# Mutations at the interface of a minibinder with ribosomal protein bL12

The target is large ribosomal subunit protein bL12 from Malacoplasma penetrans.

Target sequence: MAKLSAKDIIDSLKEMSMLEIKDLIEAIETEFGVSAAAPVAVAAAPAGGAAAPSEVTVTLKDVGGNKVAVIKVVREITGLGLMEAKALVDNAPSKVKEGVKLADAENMKKQFAEAGATVEW

Starting binder sequence: SEWMMMFAVSAAVRLLGIIGMLGTEDDVREARDILIEKVRNSDHSDDFKELLIDELNMGYARTIRRMQ

This is the structural model for those sequences.
Amino acid sequence: MAKLSAKDIIDSLKEMSMLEIKDLIEAIETEFGVSAAAPVAVAAAPAGGAAAPSEVTVTLKDVGGNKVAVIKVVREITGLGLMEAKALVDNAPSKVKEGVKLADAENMKKQFAEAGATVEW
Amino acid sequence: SEWMMMFAVSAAVRLLGIIGMLGTEDDVREARDILIEKVRNSDHSDDFKELLIDELNMGYARTIRRMQ
């Protein structure tokens, strides 16, 4: 991109469809050599690489009847992109996060339960 | 399709970050507002639109926090 300002991008957005916007962003990320679909550290290593005895892997067991709400919870907890979070929900039972401290796992359980989902570890 | 719209919004959040590197917080806000309007004008359920708009707003907040 020879000259690109924030104002130029904004002006272009007004005229573009959402699909055109998606294609533009994918092209920009390809130019930088970064895969947008790569789990941009979302396959994420546990911090430290070793499980402490009190760390668990939280698995999404049952999604319930409100996928939209569950996707939101997964996205908030994992930092995954919207599409990666959707894949986790669609492919349940699926691992949500590894290396989770027991206190954090209990909080995640509450969040998922509020969305109607069940997790286990 | 909902799948393509989710992809589009996910990519659009990254665009907010790029705009934040190039411009001001007002530029990011304007881009967010434009994107929200496009979502609202789409032919999807209100619950789905709300999920997408929430994703845009969270991406906006993340970008603003980083710029500070």
């Amino acid at each position: 991109m020879a000259k690109l300002s924030a104002k130029d991008i904004i002006d272009s957005l007004k005229e573009m469809s959402m699909l055109e916007i998606k294609d533009l962003i994918e092209a920009i990320e390809t130019e930088f050599g970064v895969s947008a679909a790569a789990p941009v550290a979302v396959a994420a290593a546990p911090a430290g690489g070793a499980a402490a005895p009190s760390e668990v892997t939280v698995t999404l067991k049952d999604v319930g009847g409100n996928k939209v709400a569950v996707i939101k919870v997964v996205r908030e907890i994992t930092g995954l992109g919207l599409m990666e979070a959707k894949a986790l929900v669609d492919n349940a039972p699926s691992k949500v996060k590894e290396g989770v401290k027991l206190a954090d796992a209990e909080n995640m359980k509450k969040q998922f339960a509020e969305a109607g989902a069940t997790v286990e570890w | 399709s909902e799948w393509m719209m989710m992809f589009a919004v996910s990519a659009a959040v990254r665009l907010l970050g790029i705009i934040g590197m190039l411009g001001t917080e007002d530029d990011v806000r304007e881009a967010r507002d434009i994107l929200i309007e496009k979502v609202r004008n789409s032919d999807h359920s209100d619950d789905f639109k709300e999920l997408l708009i929430d994703e845009l707003n969270m991406g906006y907040a993340r970008t603003i926090r980083r710029m500070q």

All structures and binding outcomes described here are computed, not measured.

## The hydrophobic surfaces and their charged borders

In the predictions, L35W appears to be neutral. L35, on binder helix 2, only grazes target L13, M18 and I21, and tryptophan likewise just brushes target L13 and I21. The larger ring finds no substantial new packing, and the starting design remains the baseline.

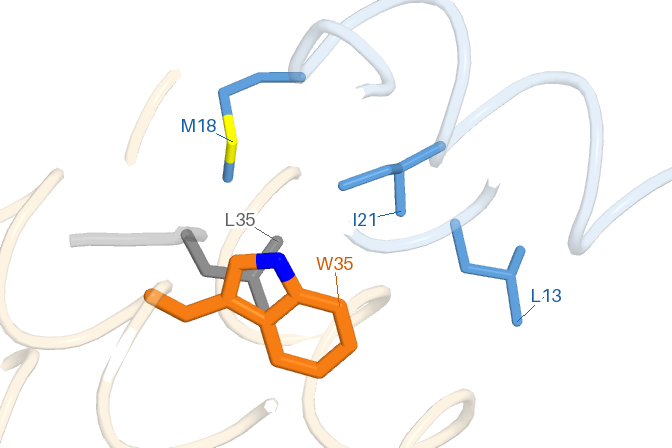
L35W is shown beside target L13, M18 and I21, with the old side chain gray, the new one orange and target residues blue. Here and below, any dashes link polar atoms that lie close in one sampled model; only those that persist from model to model count as bonds in the text.

Introduced into the baseline, R14E/L51V/L52Q produces a predicted loss in binding. In the baseline, R14 on helix 1 forms a salt bridge with target E29, while L51 on helix 3 rests against target V68, I71, K72 and L82. Binder L52 makes little contact. The mutant cannot be placed reliably, so charge repulsion at position 14 and reduced packing at 51 are only plausible causes.

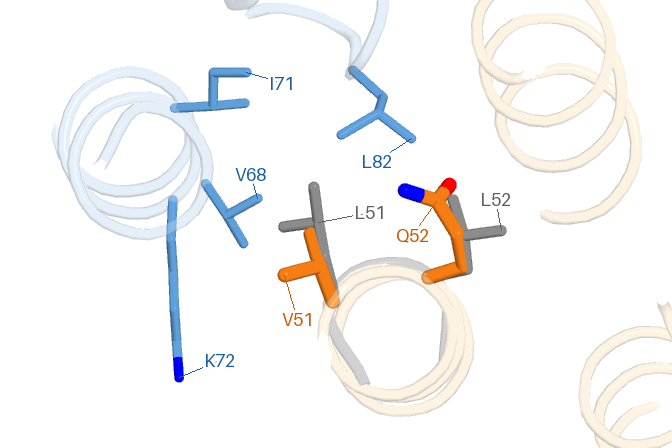
L51V/L52Q is overlaid on the baseline pose near target V68, I71, K72 and L82.

With W3Y/F7L/S10R, all on helix 1, the modelled complex stays about as strong as before. Y3 keeps the tryptophan's contact with target M83, and L7 keeps the phenylalanine's contacts with target K22 and M83. R10 reaches target M83, where serine only skimmed target L82, but the added contact brings no net benefit and the mutations are dropped.

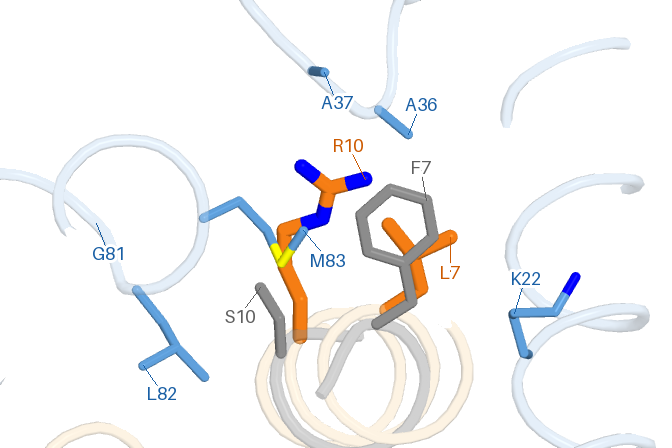
F7L/S10R is shown with target K22, L82 and M83.

A31R/K38Y/E55R appears to compromise predicted binding severely. Baseline A31 lies just within reach of target I10 and L13, K38 hydrogen-bonds to the backbone of target L13 and M16, and E55 pairs with target R75. No dependable pose emerges for the mutant. Tyrosine probably cannot reproduce the lysine's backbone bonds, and R55 would face a like charge, but these effects are not separated.

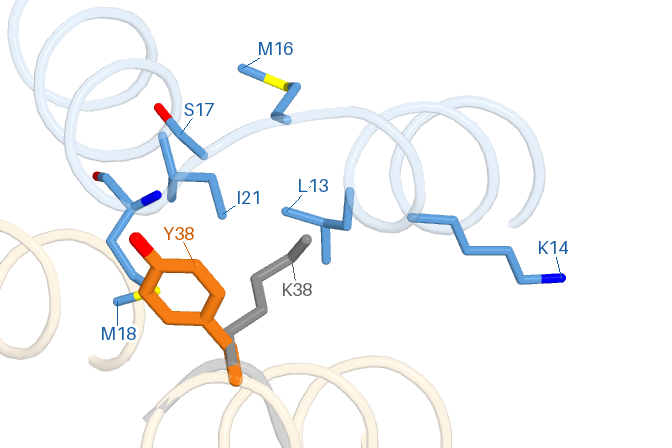
K38Y is superimposed on the baseline pose beside target L13, M16, M18 and I21.

Placed in the baseline, M6F/I19F/E55W produces a large loss in computed binding. Before mutation, M6 lies against target L82 and K86, I19 against target I9, and E55 against target R75 and L82. The mutant's pose is uncertain. The aromatic rings may crowd these sites, and tryptophan cannot keep the salt bridge to target R75.

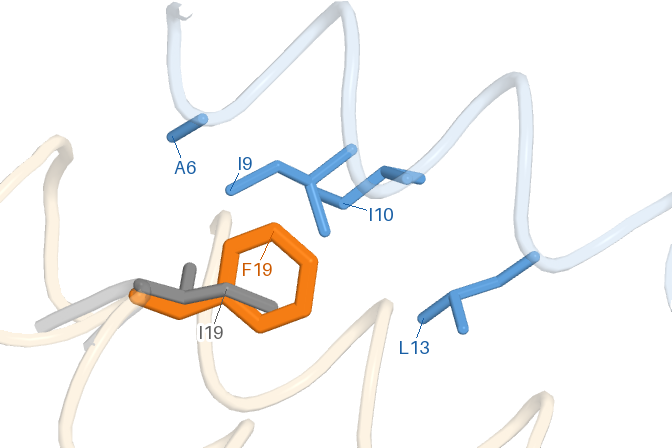
I19F is overlaid on the baseline pose near target A6, I9, I10 and L13.

Owing to D27A/L51Y/D54N, the complex is predicted to weaken. The mutations remove the charges that pair D27 with target K7 and D54 with target K72 and R75, and they put a bulkier ring in the leucine's site by target I71 and L82. Any of these could matter, and no trustworthy pose is available to distinguish them.

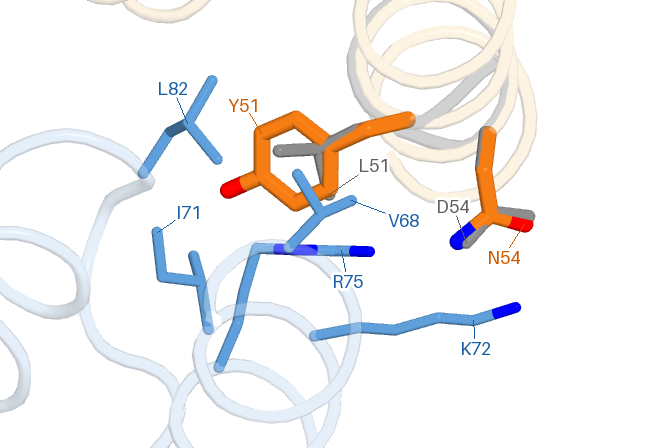
L51Y/D54N is laid onto the baseline pose with target V68, I71, K72, R75 and L82.

## The target face from K67 to K86

By computation, M58W appears to be neutral. M58, on helix 3, has only a glancing contact with target R75, whereas tryptophan settles against target loop residues L80 and G81. Binder E50 gains a salt bridge to target K72, and F7 loses target M83. The changes may offset each other, and the starting design is kept.

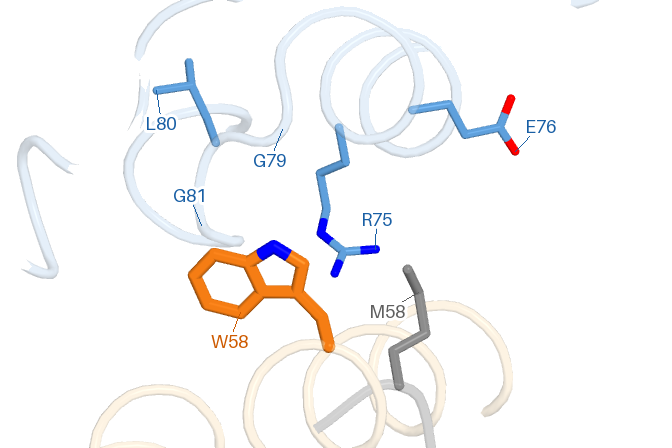
M58W is shown near target R75, L80 and G81.

Introduced into the baseline, E2Q/F7E/M58R produces a predicted gain in binding, and this mutant becomes the new baseline. Position 2 has no stable target contact before or after. E7 retains packing against target K22 and M83, R58 lies more firmly against target R75 than methionine did, and E50 gains a salt bridge to target K72.

The contacts explain the gain poorly, since E7 sits near the like charge of target E26 and R58 near that of target R75. The E50 bridge also appeared with the neutral M58W. No single mutation can be credited.

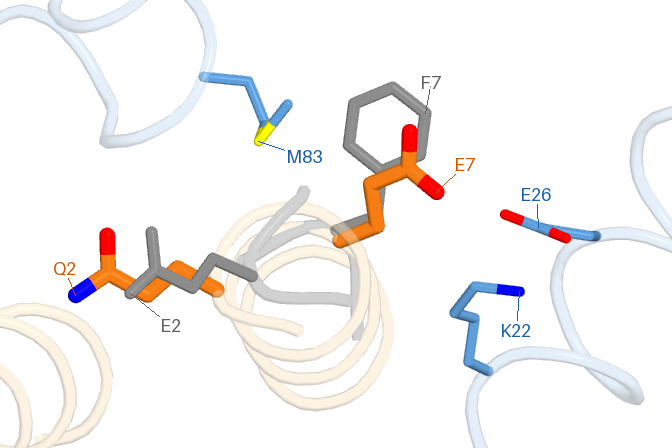
F7E/E2Q is shown with target K22, E26 and M83.

Owing to L51S, the modelled complex weakens sharply. In the new baseline, L51 nestles among target I71, K72, R75 and L82. Serine offers only a hydrogen bond to target R75, and the neighbouring salt bridges from E50 to target K72 and from D54 to target R75 disappear. A small polar group seems a poor exchange for buried hydrophobic surface.

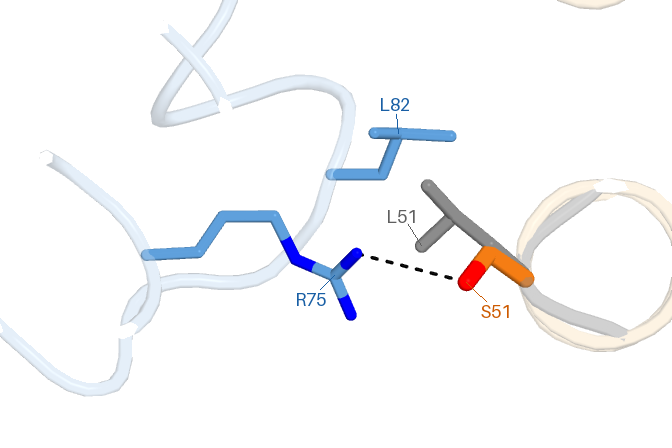
L51S is shown by target R75 and L82, with the baseline binder laid onto the mutant pose.

L51N appears to compromise predicted binding. Asparagine is close to leucine in size, yet it only skims target V68, K72 and R75, and binder R58 loses its packing against target R75. Together with the serine mutant, this suggests that position 51 needs nonpolar character as well as volume.

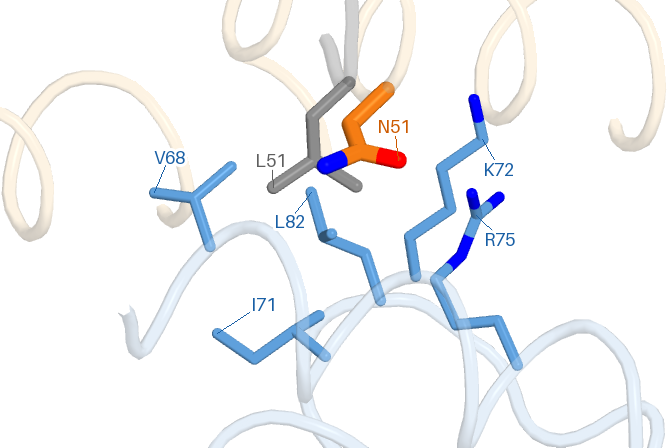
L51N is shown among target V68, I71, K72, R75 and L82.

Added to the baseline, W3D produces a gain in computed binding and is carried forward. Near the start of helix 1, tryptophan rested against target M83 and K86. Aspartate still touches target K86 and forms salt bridges with target K67 and K86, while M6 gains packing against target I71 and F48 against target V68. This single mutation isolates the effect, which probably reflects a better charge match with the target lysines.

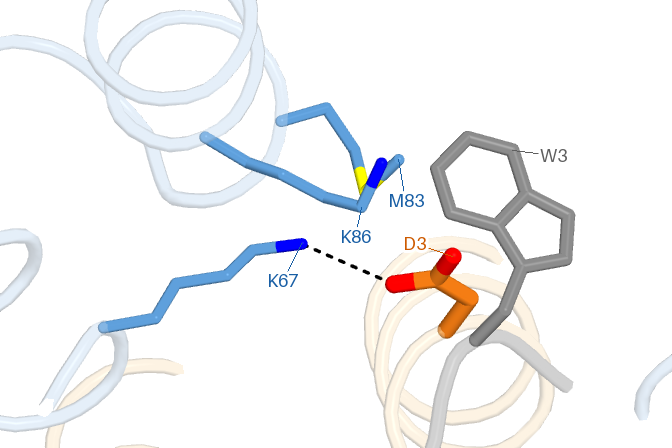
W3D is shown with target K67, M83 and K86.

## The target's N-terminal helices and the interface rim

Owing to D3R/A11K/R14V, the complex is expected to weaken. R3 gives up the aspartate's salt bridges and finds no lasting partner. V14 keeps contact with target I25 but loses target E29, which pairs instead with K11, at a site where alanine touched target K22 and I25. The replacement bridge apparently does not make up for the combined losses.

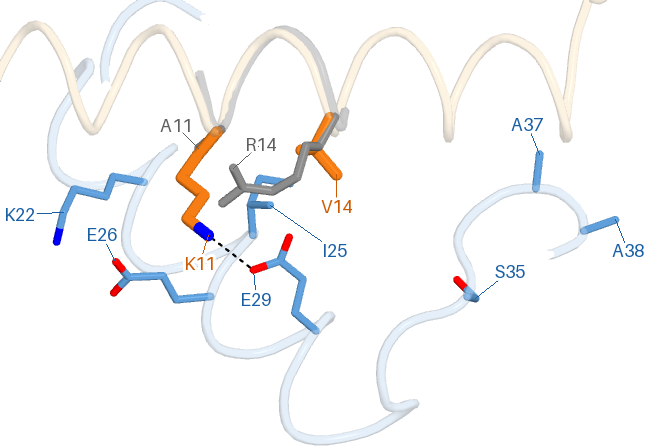
R14V/A11K is shown beside target K22, I25, E26 and E29.

In the predictions, E30Y appears to be neutral. On helix 2, E30 forms salt bridges with target K7 and K14 and touches target I10. Tyrosine lies against target I10 and K14 and hydrogen-bonds to the latter. These contacts seem to compensate for the lost charge pairing, and the baseline keeps glutamate.

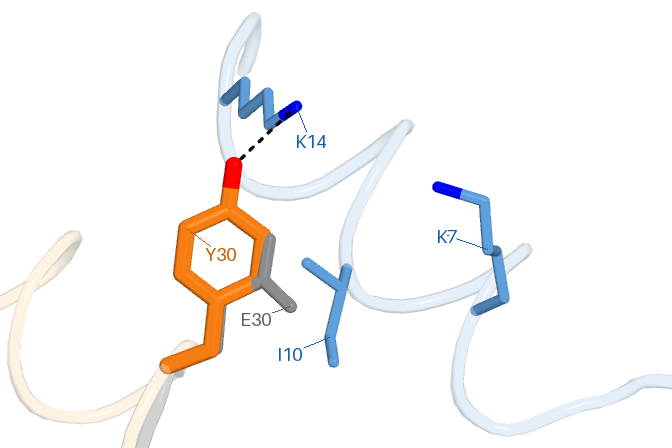
E30Y is shown with target K7, I10 and K14.

Introduced into the baseline, D3R/R14V/A31V produces a large predicted loss in binding. R3 brings a positive charge close to target K86, formerly a salt-bridge partner. V14 contacts target I25 and A36, but this time nothing replaces the bridge to target E29. V31 meets target I10 and L13 more fully than alanine did. Lost charge pairing is a likely cause, although crowding at position 31 cannot be excluded.

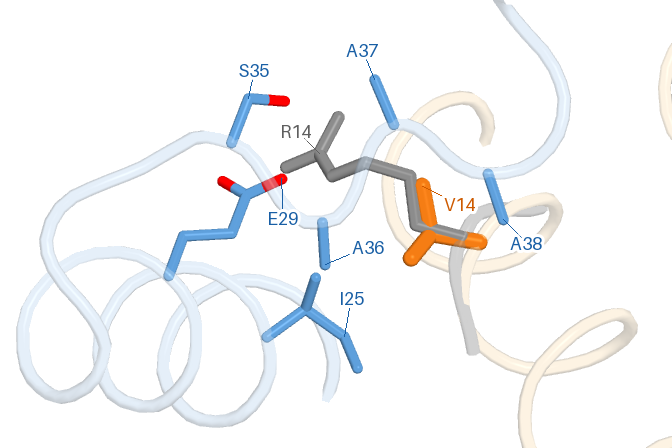
R14V is shown near target I25, E29 and A36.

With E7L/M21L/E50D, the modelled complex holds about as before, and the baseline is unchanged. L7 keeps target M83, loses target K22 and removes the like charge beside target E26. Binder position 21 stays out of steady contact, and the shorter D50 scarcely reaches target K72. Neither glutamate at 7 nor the E50 salt bridge seems essential, though opposing effects could cancel.

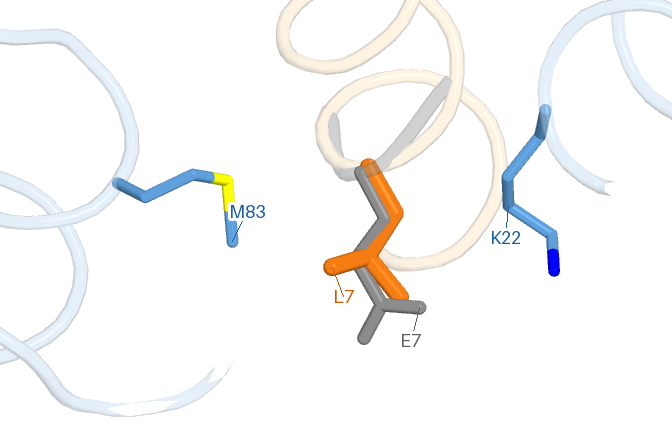
E7L is shown with target K22 and M83.

L15Y/I19V/E55N appears to compromise computed binding heavily. Y15 retains the leucine's contacts with target I9, L13 and I25 and adds target L24, while residue 19 shifts from target I9 to I10. N55 holds target R75 with a hydrogen bond in place of a salt bridge and loses the bond to the target L82 backbone. A hydroxyl in a hydrophobic site and the missing charge at 55 may both contribute.

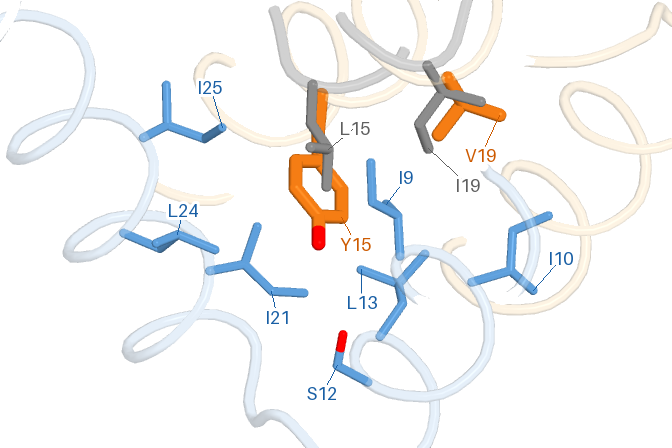
L15Y/I19V is shown among target I9, I10, L13, L24 and I25.

Placed in the baseline, D3Q/A11F/E30V produces a steep loss in predicted binding. Q3 replaces the salt bridges to target K67 and K86 with a hydrogen bond to the latter, and V30 forfeits those to target K7 and K14. F11 extends the alanine's contacts to target E26, while A8 loses target K22. Removing both acids is plausibly costly, particularly as valine lacks the compensating contacts that tyrosine made at 30.

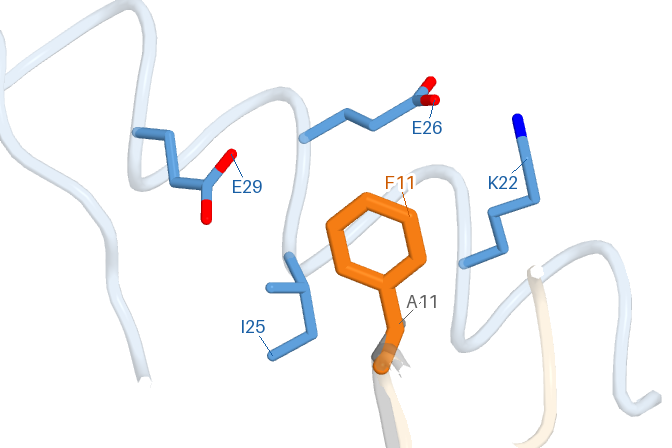
A11F is shown beside target K22, I25, E26 and E29.

Owing to A8I/K38R/R58F, the computed complex weakens greatly. I8 touches target M18 and K22, as alanine did. R38 keeps the lysine's backbone hydrogen bonds and adds one to target K14, but loses target I21. F58 makes only slight contact with target R75, where arginine packed. Binder E7 and A11 both lose target K22, so extra bulk at 8 may displace helix 1, although the cause is not isolated.

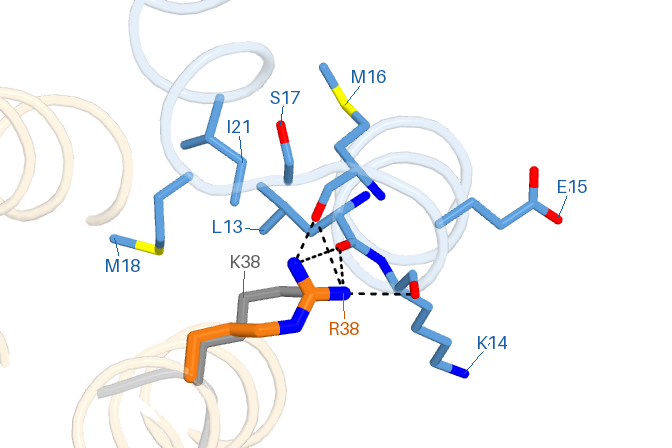
K38R is shown with target L13, K14, M16, M18 and I21.

In the predictions, I19Y/D27Y/L52W appears to compromise binding severely. Y19 spreads beyond the isoleucine's contact with target I9 and hydrogen-bonds to the backbone of target A6 and I10. Y27 stays against target A6 and I10 but cannot form the salt bridge to target K7, and W52, like leucine, hardly reaches target L82. Binder L22 loses target A6. Crowding and the lost charge may outweigh the new bonds.

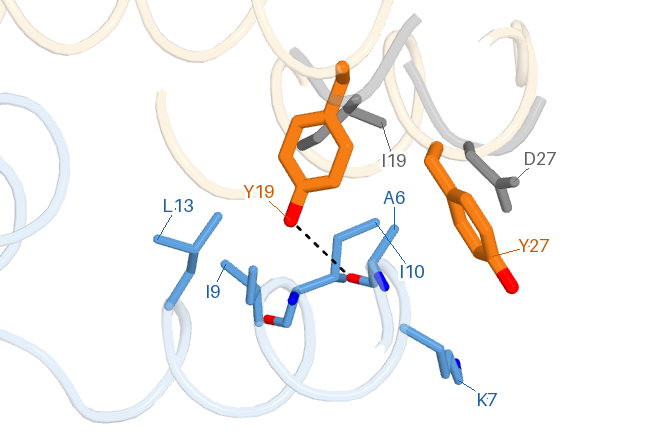
I19Y/D27Y is shown near target A6, K7, I9 and I10.

## The interface as a whole

The best design carries E2Q/W3D/F7E/M58R. It is predicted to bind far better than the starting design, and its interface is modelled with confidence.

Final binder sequence: SQDMMMEAVSAAVRLLGIIGMLGTEDDVREARDILIEKVRNSDHSDDFKELLIDELNRGYARTIRRMQ

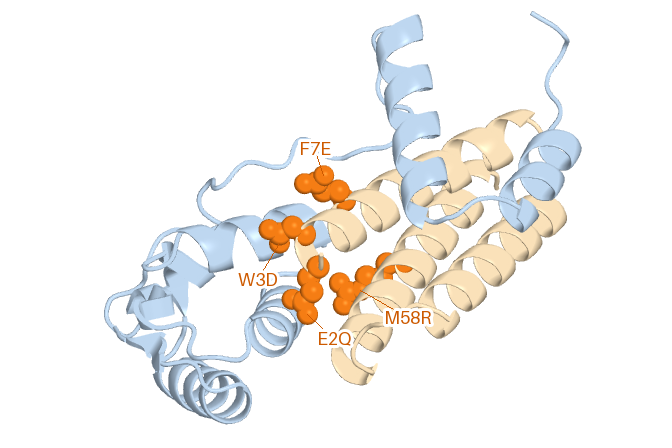
The final complex is shown with the target pale blue, the binder pale orange and the side chains of E2Q/W3D/F7E/M58R as orange spheres.

The predictions favor a binder that covers the target's hydrophobic patches with aliphatic side chains and meets the surrounding basic residues with acids. Single mutations give the clearest evidence: aspartate at binder position 3 to pair with target K67 and K86, and leucine at 51 to fill the site around target I71 and L82.

Combined mutants give weaker support for keeping L15 and I19 against target I9 and its neighbours, K38 at the backbone of target L13 and M16, and small residues at 8 and 11. They also favor the salt bridges from R14 to target E29, D27 to target K7 and E55 to target R75. Q2, E7 and R58 are favored as a group, with their individual roles unresolved.

The changes to avoid are polar residues at 51 and, less certainly, loss or reversal of charge at 3, 14 and 55, or several bulky substitutions at once. A lone aromatic substitution is tolerated at 30, at 35 or in place of M58, but brings no predicted gain in binding.